Q: What chemical problem does this site on the C repressor pose?

A: It mixes greasy side chains with charged groups and exposed backbone. A binder has to cover the nonpolar patches while giving the polar atoms partners to replace the water it displaces.

Q: Here are the sequences.

Target: MRKYLAGSLPGTDNLVSMARAAKVSIAWLAAGEGQKVLQKEAAYSGEDGVYAYIPLYDARCSSGHGSWNERARILTHLAFTRYSLRKKGLSPENLACLRNDGDSMLGLIDDDDTVMIDLSRDSLEGEGVYVILLDDHLFAKRLQRQFDGAIHIISENKAYPMMTVPRASMNQLQIIGRVVWAGGWLI

Starting minibinder: QSAEELYEDIVRNSRTMSPAEFAERVAEFFDELERIAGDDFSDAERRRIRRMQRIAFILFIKNERLAAR

Predicted complex (target, then binder):
């Protein structure tokens, strides 16, 4: 139970906060009952069928005036054969798709391409492409550990300068997950 | 606590909170966003808030999906 200052209506505020903290209160923000909706979407991958269905998340679904409290949404699902995911050592329940925004990875990932991320691979285990949190933006970048323990953050588009995270600042780098697939339309 | 302060707490502590504590922080953040939804914001402020909302949501998804394993 959370402590609060005098003048609050403690029973009502606390009950609402607790109900919202228990998975069901997040439901309106995640297109329904929160954890159950998310597990239901991931549970498409729980059957022994040919396909796993990986959710594509996109918070851009409404940029209209006045309602920035709209939920981030699952736009659709991308189907991958369970065979191909297994061959890559990927577990569907750990996978999420996001839309790439911008041209910093041009040459590998185009603007508006889709990237699939393994959310369980959120530490730098080797050179690769990762989704990282930098300021208040999510970016796909190539990460490379250096001999001195620093990490280089590399855009495939060379118009973007490389950034370096020194060893002493490693806690400022937040890796969301490793990019394991990218795709887009050529038409 | 302001929406910005709640957001920064979510980002800073997303990897160290228990799933229940983190879900509560995210709920508080979205409650604060809902409470100020009627305020008059610039277009730049609205874009910043929507980005924070997206990031908080993705961090919530990640923690819930990984905790359910």

Where does this first parent sequence sit?

A: Every structure and outcome here is computed, with a prediction rather than an assay behind each verdict. The binder mainly uses helix 3. Its I55 rests among target L133, D136, H137 and L138, and its F57, I58 and I61 meet target Y57. Its K62 forms a salt bridge with target D122 and hydrogen bonds to the backbone of target I175 and I176.

Q: Does the binder mutant I49→L/R51→Y hold the target more tightly?

A: Seemingly not; its predicted grip loosens. Binder R51 lies against target H137 in the parent sequence, while I49 has no steady partner. The mutant cannot be placed reliably, so its contacts offer no explanation.

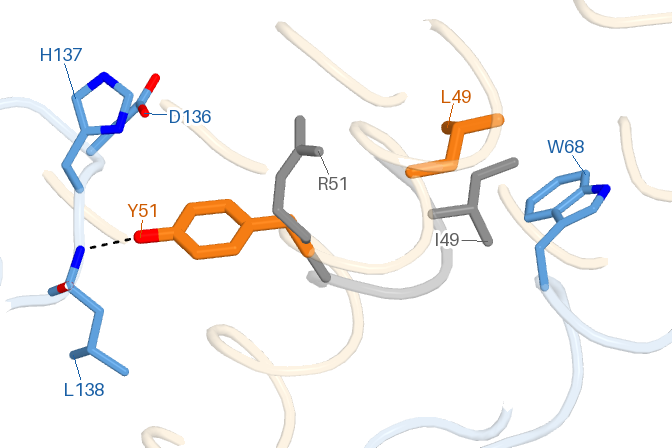
R51→Y and I49→L near target W68, D136 and H137, with old side chains gray, new ones orange and target residues blue. Each close-up shows one of several predicted models, with close polar atoms joined by dashes; the description keeps to bonds found in a majority of the models.

Q: Quick check on E34→I/R54→M/L66→H: gain, loss or wash?

A: A predicted loss. In helix 3, binder R54 touches target A59 and L66 touches target S120; E34, in helix 2, has no stable contact. The mutant's binding position is uncertain, and no mutation can be singled out.

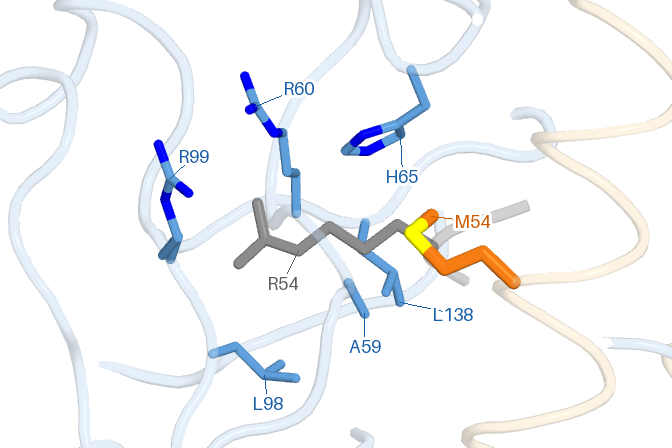
R54→M near target A59, R60 and R99.

Q: Should I prioritize making R46→H/I49→L?

A: No particular reason; predicted binding is about unchanged. Both helix 3 positions go from no steady contact to touching target W68. The binder shifts, its R54 pairing with target D58 while its R15 leaves target Q174, so gains may offset losses. The parent sequence stays.

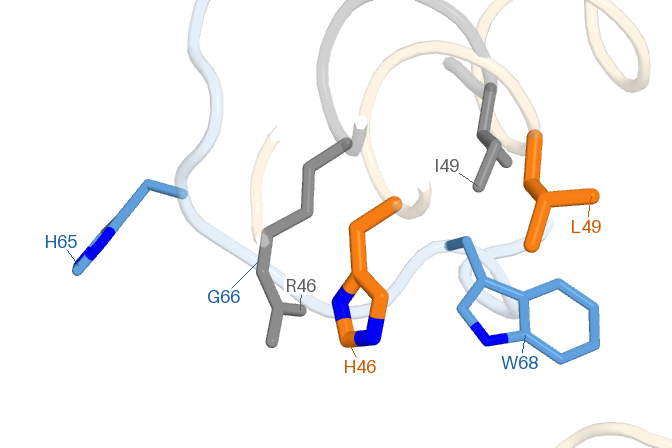
R46→H and I49→L near target H65, G66 and W68.

Q: Would R15→F/E34→I/R51→Y count as affinity-maturing?

A: No, predicted affinity erodes sharply, and no dependable pose emerges. Aromatic rings replace the binder's loop R15, which meets target Q174, and its R51, beside target H137. Flexible, charged side chains may suit those polar neighbors better. Both mutants carrying R51→Y fall, but so do both carrying E34→I.

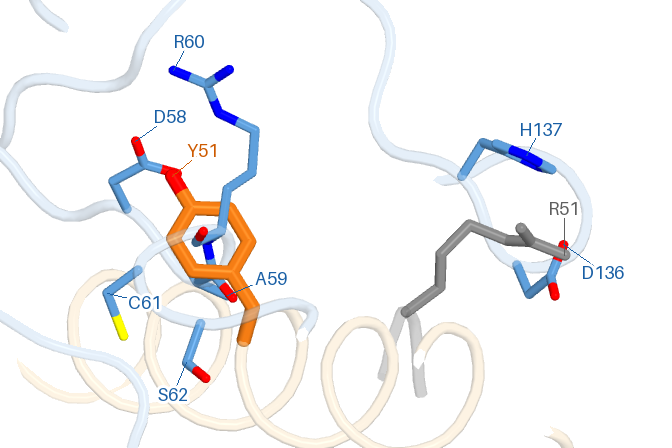
R51→Y laid onto the parent sequence's pose, near target D136 and H137.

Q: Does A37→F/I55→N grip more tightly?

A: Seemingly not; the modelled hold weakens. Binder position 37, in helix 2, has no steady contact either way. N55 keeps target L133 and hydrogen bonds to the backbone of target D136, but loses isoleucine's contacts with H137 and L138. A polar amide probably covers this leucine-rich patch poorly, though the binder also shifts.

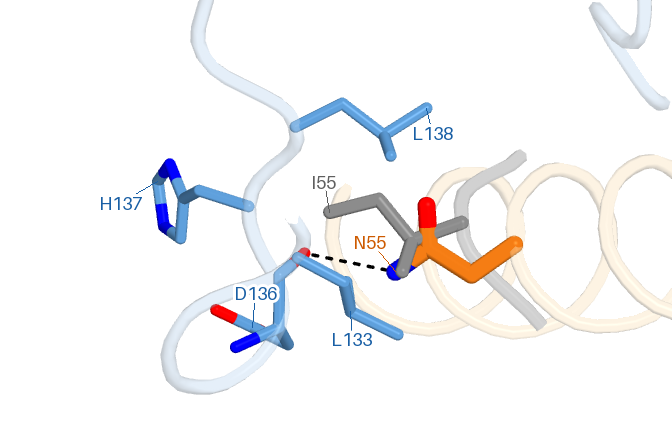
I55→N among target L133, D136, H137 and L138.

Q: F57→V/K62→I: gain, loss or wash?

A: A large predicted loss, with no trustworthy placement. Valine is much smaller than binder F57, which lies against target Y57 and A72. Isoleucine cannot reproduce binder K62's salt bridge to target D122 or its backbone hydrogen bonds. Either loss could be costly.

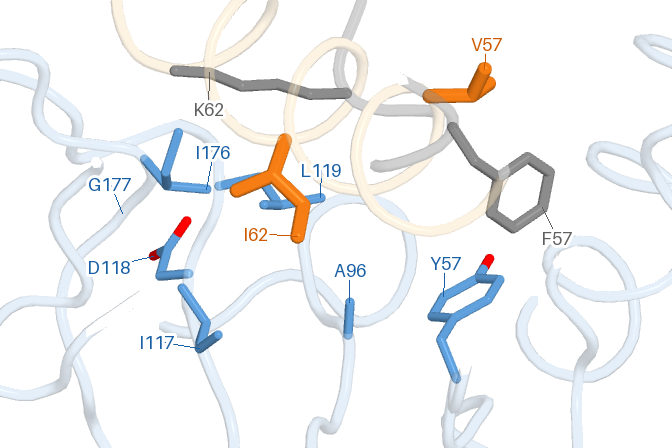
K62→I and F57→V laid onto the parent sequence's pose, near target Y57, L119 and I176.

Q: Does E28→L/D31→N deserve priority?

A: Not particularly; computed binding stays similar. Neither helix 2 position engages the target steadily before or after, which may be why removing their charges matters little. The pose shifts and binder K62 loses its hydrogen bond to target I176. Neither mutation is kept.

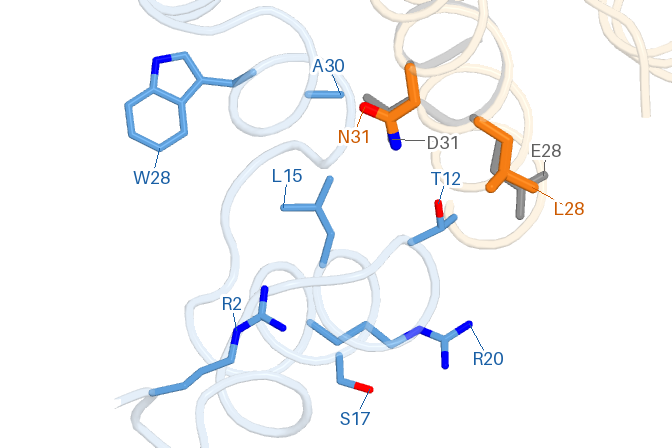
D31→N and E28→L, with target L15, R20 and W28.

Q: Would A27→D/Q53→H mature affinity?

A: No, predicted affinity stays about flat. Binder position 27, in helix 2, goes from grazing target I26 to a salt bridge with target R71. In helix 3, previously unengaged position 53 now hydrogen bonds to the backbone of target A59. These bonds may only repay the cost of shedding water, and the parent sequence stands.

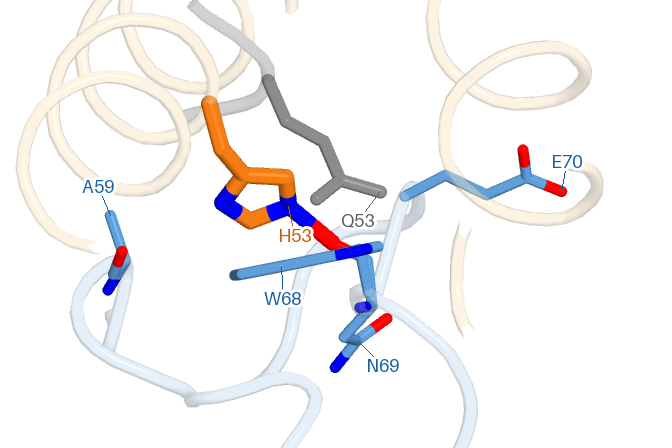
Q53→H near target A59, W68 and E70.

Q: Does E28→A/R54→E hold on more tightly?

A: Seemingly yes, with a far stronger predicted grip. Binder position 28 still has no steady partner, and E54 touches target A59 as arginine does. The binder shifts, bringing its V26 and A27 against target W68 and its F57 from target A72 to E70. With target R60 and R99 nearby, an acid plausibly suits position 54, though no salt bridge to them appears and neither mutation is tested alone. This becomes the parent sequence.

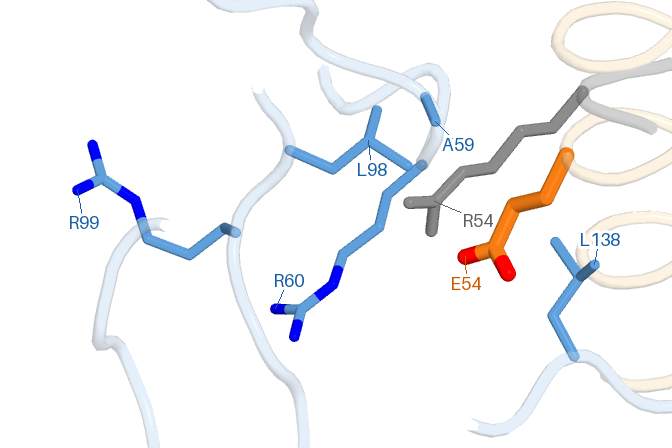
R54→E near target A59, R60, R99 and L138.

Q: Is V26→L/R48→K/I58→L a gain, a loss or a wash?

A: A loss, as computed. Binder position 26 lets go of target W68, K48 lacks arginine's salt bridge to target D136, and L58 keeps target L98 but loses A59. The binder's A27 and F30 also leave the tryptophan, replaced by its L33, I36 and F41. Even conservative swaps change shape and reach, apparently enough here to reseat the binder.

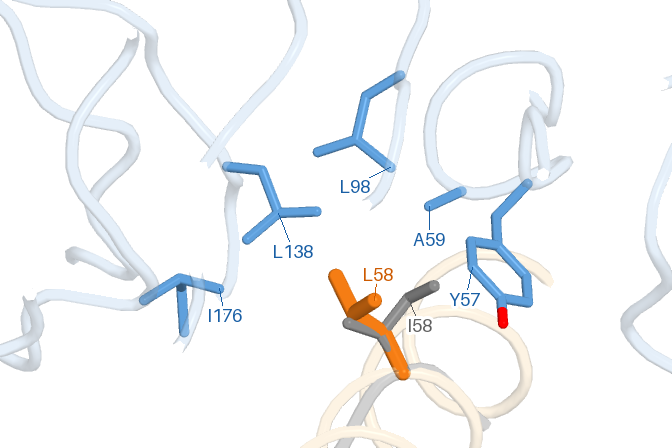
I58→L near target A59, L98 and L138, with the old binder laid onto the new pose.

Q: Should E8→N/R50→K/R65→P be high on my list?

A: No, deprioritize it; predicted binding falls steeply. Binder position 8, in helix 1, stays unengaged, and K50 moves closer to target R60. Binder R65 touches target L119 and hydrogen bonds to target Y57 and the backbone of E93 and L95. Proline loses all of that and tends to break helices, making it the likeliest cause.

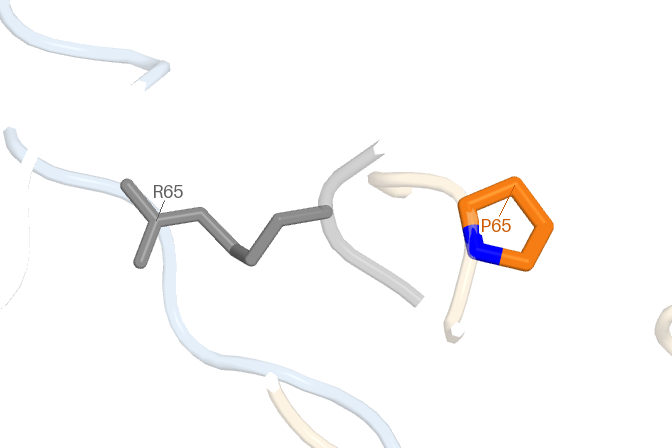
R65→P, with the old binder laid onto the new pose and no target residue close enough to draw.

Q: Is E54→A/I55→V/K62→R an affinity-maturing change?

A: No, modelled affinity drops greatly. Binder A54 still meets target A59 but lacks the charge, and V55 keeps target L133 and L138 but loses D136. Binder R62 retains the salt bridge to target D122, yet trades its hold on I176 for a hydrogen bond to Q174. The binder's V26, A27 and F30 also slip off target W68. Keeping a positive charge at 62 is not enough to preserve this mutant's fit.

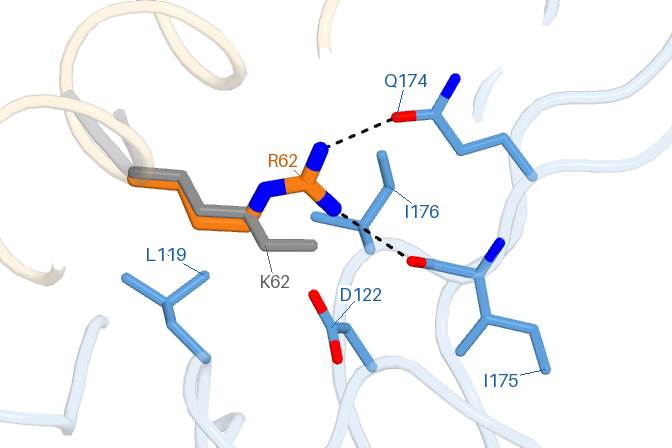
K62→R near target D122, Q174, I175 and I176, with the old binder laid onto the new pose.

Q: Does E8→Q/A27→G/I58→V tighten the hold?

A: Seemingly yes; the predicted grip strengthens. Binder Q8 now brushes target D136, G27 only skims target W68, and V58 exchanges target A59 and L98 for L138. Binder R65 gains target P55 but loses its hydrogen bond to Y57. Valine may fit better while keeping isoleucine's branching, and glutamine may ease repulsion from the target aspartate. All three mutations enter the parent sequence.

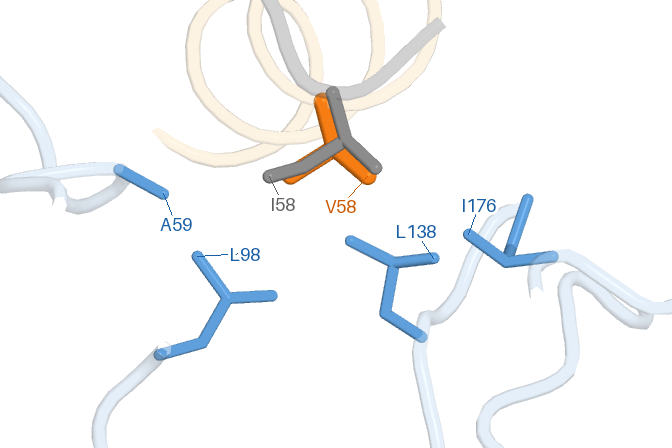
I58→V among target A59, L98, L138 and I176.

Q: And F30→G/K62→E/E64→I: gain, loss or wash?

A: A heavy predicted loss, leaving the pose unresolved. Glycine removes the ring that binder F30 sets against target W68, and E62 would bring a negative charge toward target D122. Replacing binder E64 should relieve repulsion from target E70, but any benefit seems overwhelmed.

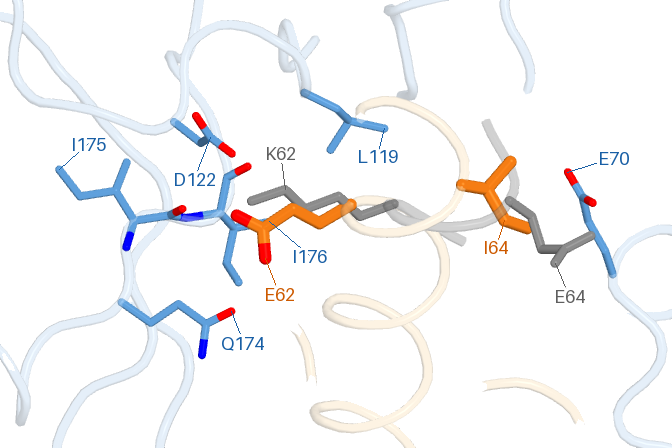
K62→E and E64→I laid onto the parent sequence's pose, near target E70, D122 and I176.

Q: Should I prioritize Y7→R/E34→Q?

A: No, move it down; computed binding falls a long way. Binder Y7, in helix 1, lies against target D136 and hydrogen bonds to it; arginine forms a salt bridge instead. Binder position 34 only grazes the target around G66 either way, while E54 loses target L138. The tyrosine ring may supply a fit that charge cannot, though the contacts hardly explain so large a drop.

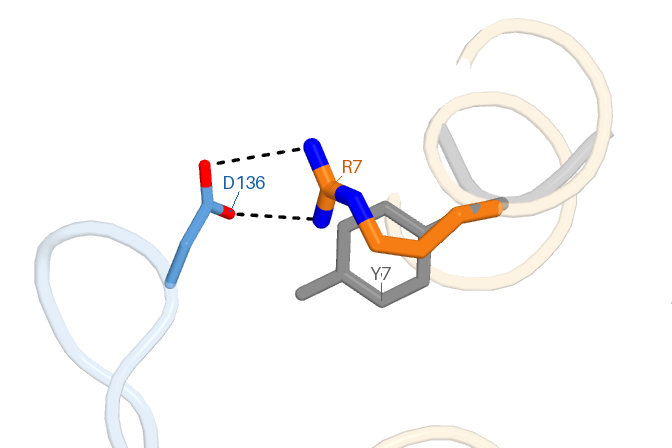
Y7→R beside target D136.

Q: Would I10→V/A23→R be considered affinity-maturing?

A: Yes, predicted affinity rises. Binder position 10, in helix 1, has no steady contact before or after, and position 23, in helix 2, loses its faint touch on target W68. Binder L66 gains target N94, but the contacts leave the improvement largely unexplained. Both mutations are carried forward.

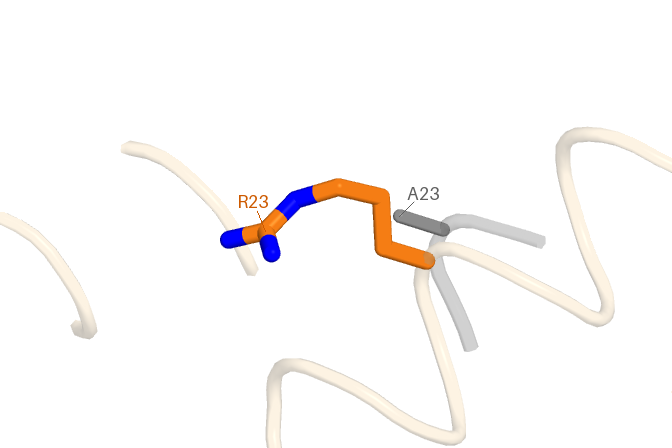
A23→R, with no target residue close enough to draw.

Q: Which design comes out best?

A: That last mutant, which carries E8→Q/I10→V/A23→R/A27→G/E28→A/R54→E/I58→V. Its interface is modelled confidently, and it is predicted to bind far better than the starting design.

Final sequence: QSAEELYQDVVRNSRTMSPAEFRERVGAFFDELERIAGDDFSDAERRRIRRMQEIAFVLFIKNERLAAR

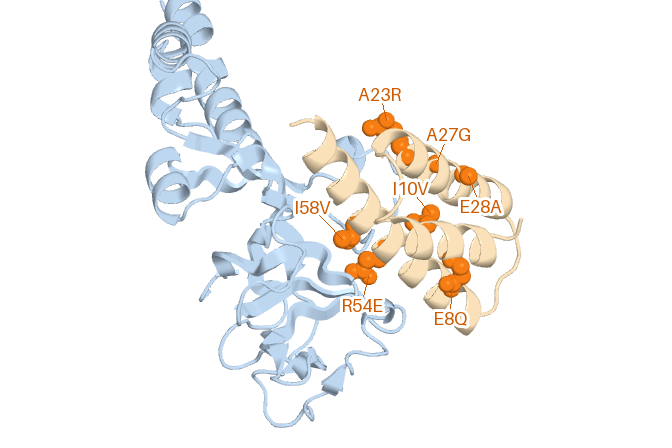
The final complex, with the target pale blue, the binder pale orange and side chains that differ from the start as orange spheres.

Q: What does this target want from a binder?

A: The predictions favor a helix 3 with a nonpolar center: binder I55 and V58 at target L138, and F57 and I61 at target Y57. Binder F30 and F60 add aromatic cover for target W68, and the best design has glutamate at 54, beside target A59.

Around that center, they favor precisely placed polar groups. Binder K62 serves target D122 and the backbone of I175 and I176, while binder R65 reaches the backbone of target P92 and L95. Binder Y7, R48 and R51 gather around target D136.

They disfavor mutants that replace K62, Y7 or R51, put proline in helix 3, make position 55 polar or remove the rings at 30 and 57. Because mutations always come in groups here, each preference is an inference, and added hydrogen bonds or salt bridges do not by themselves promise better predicted binding.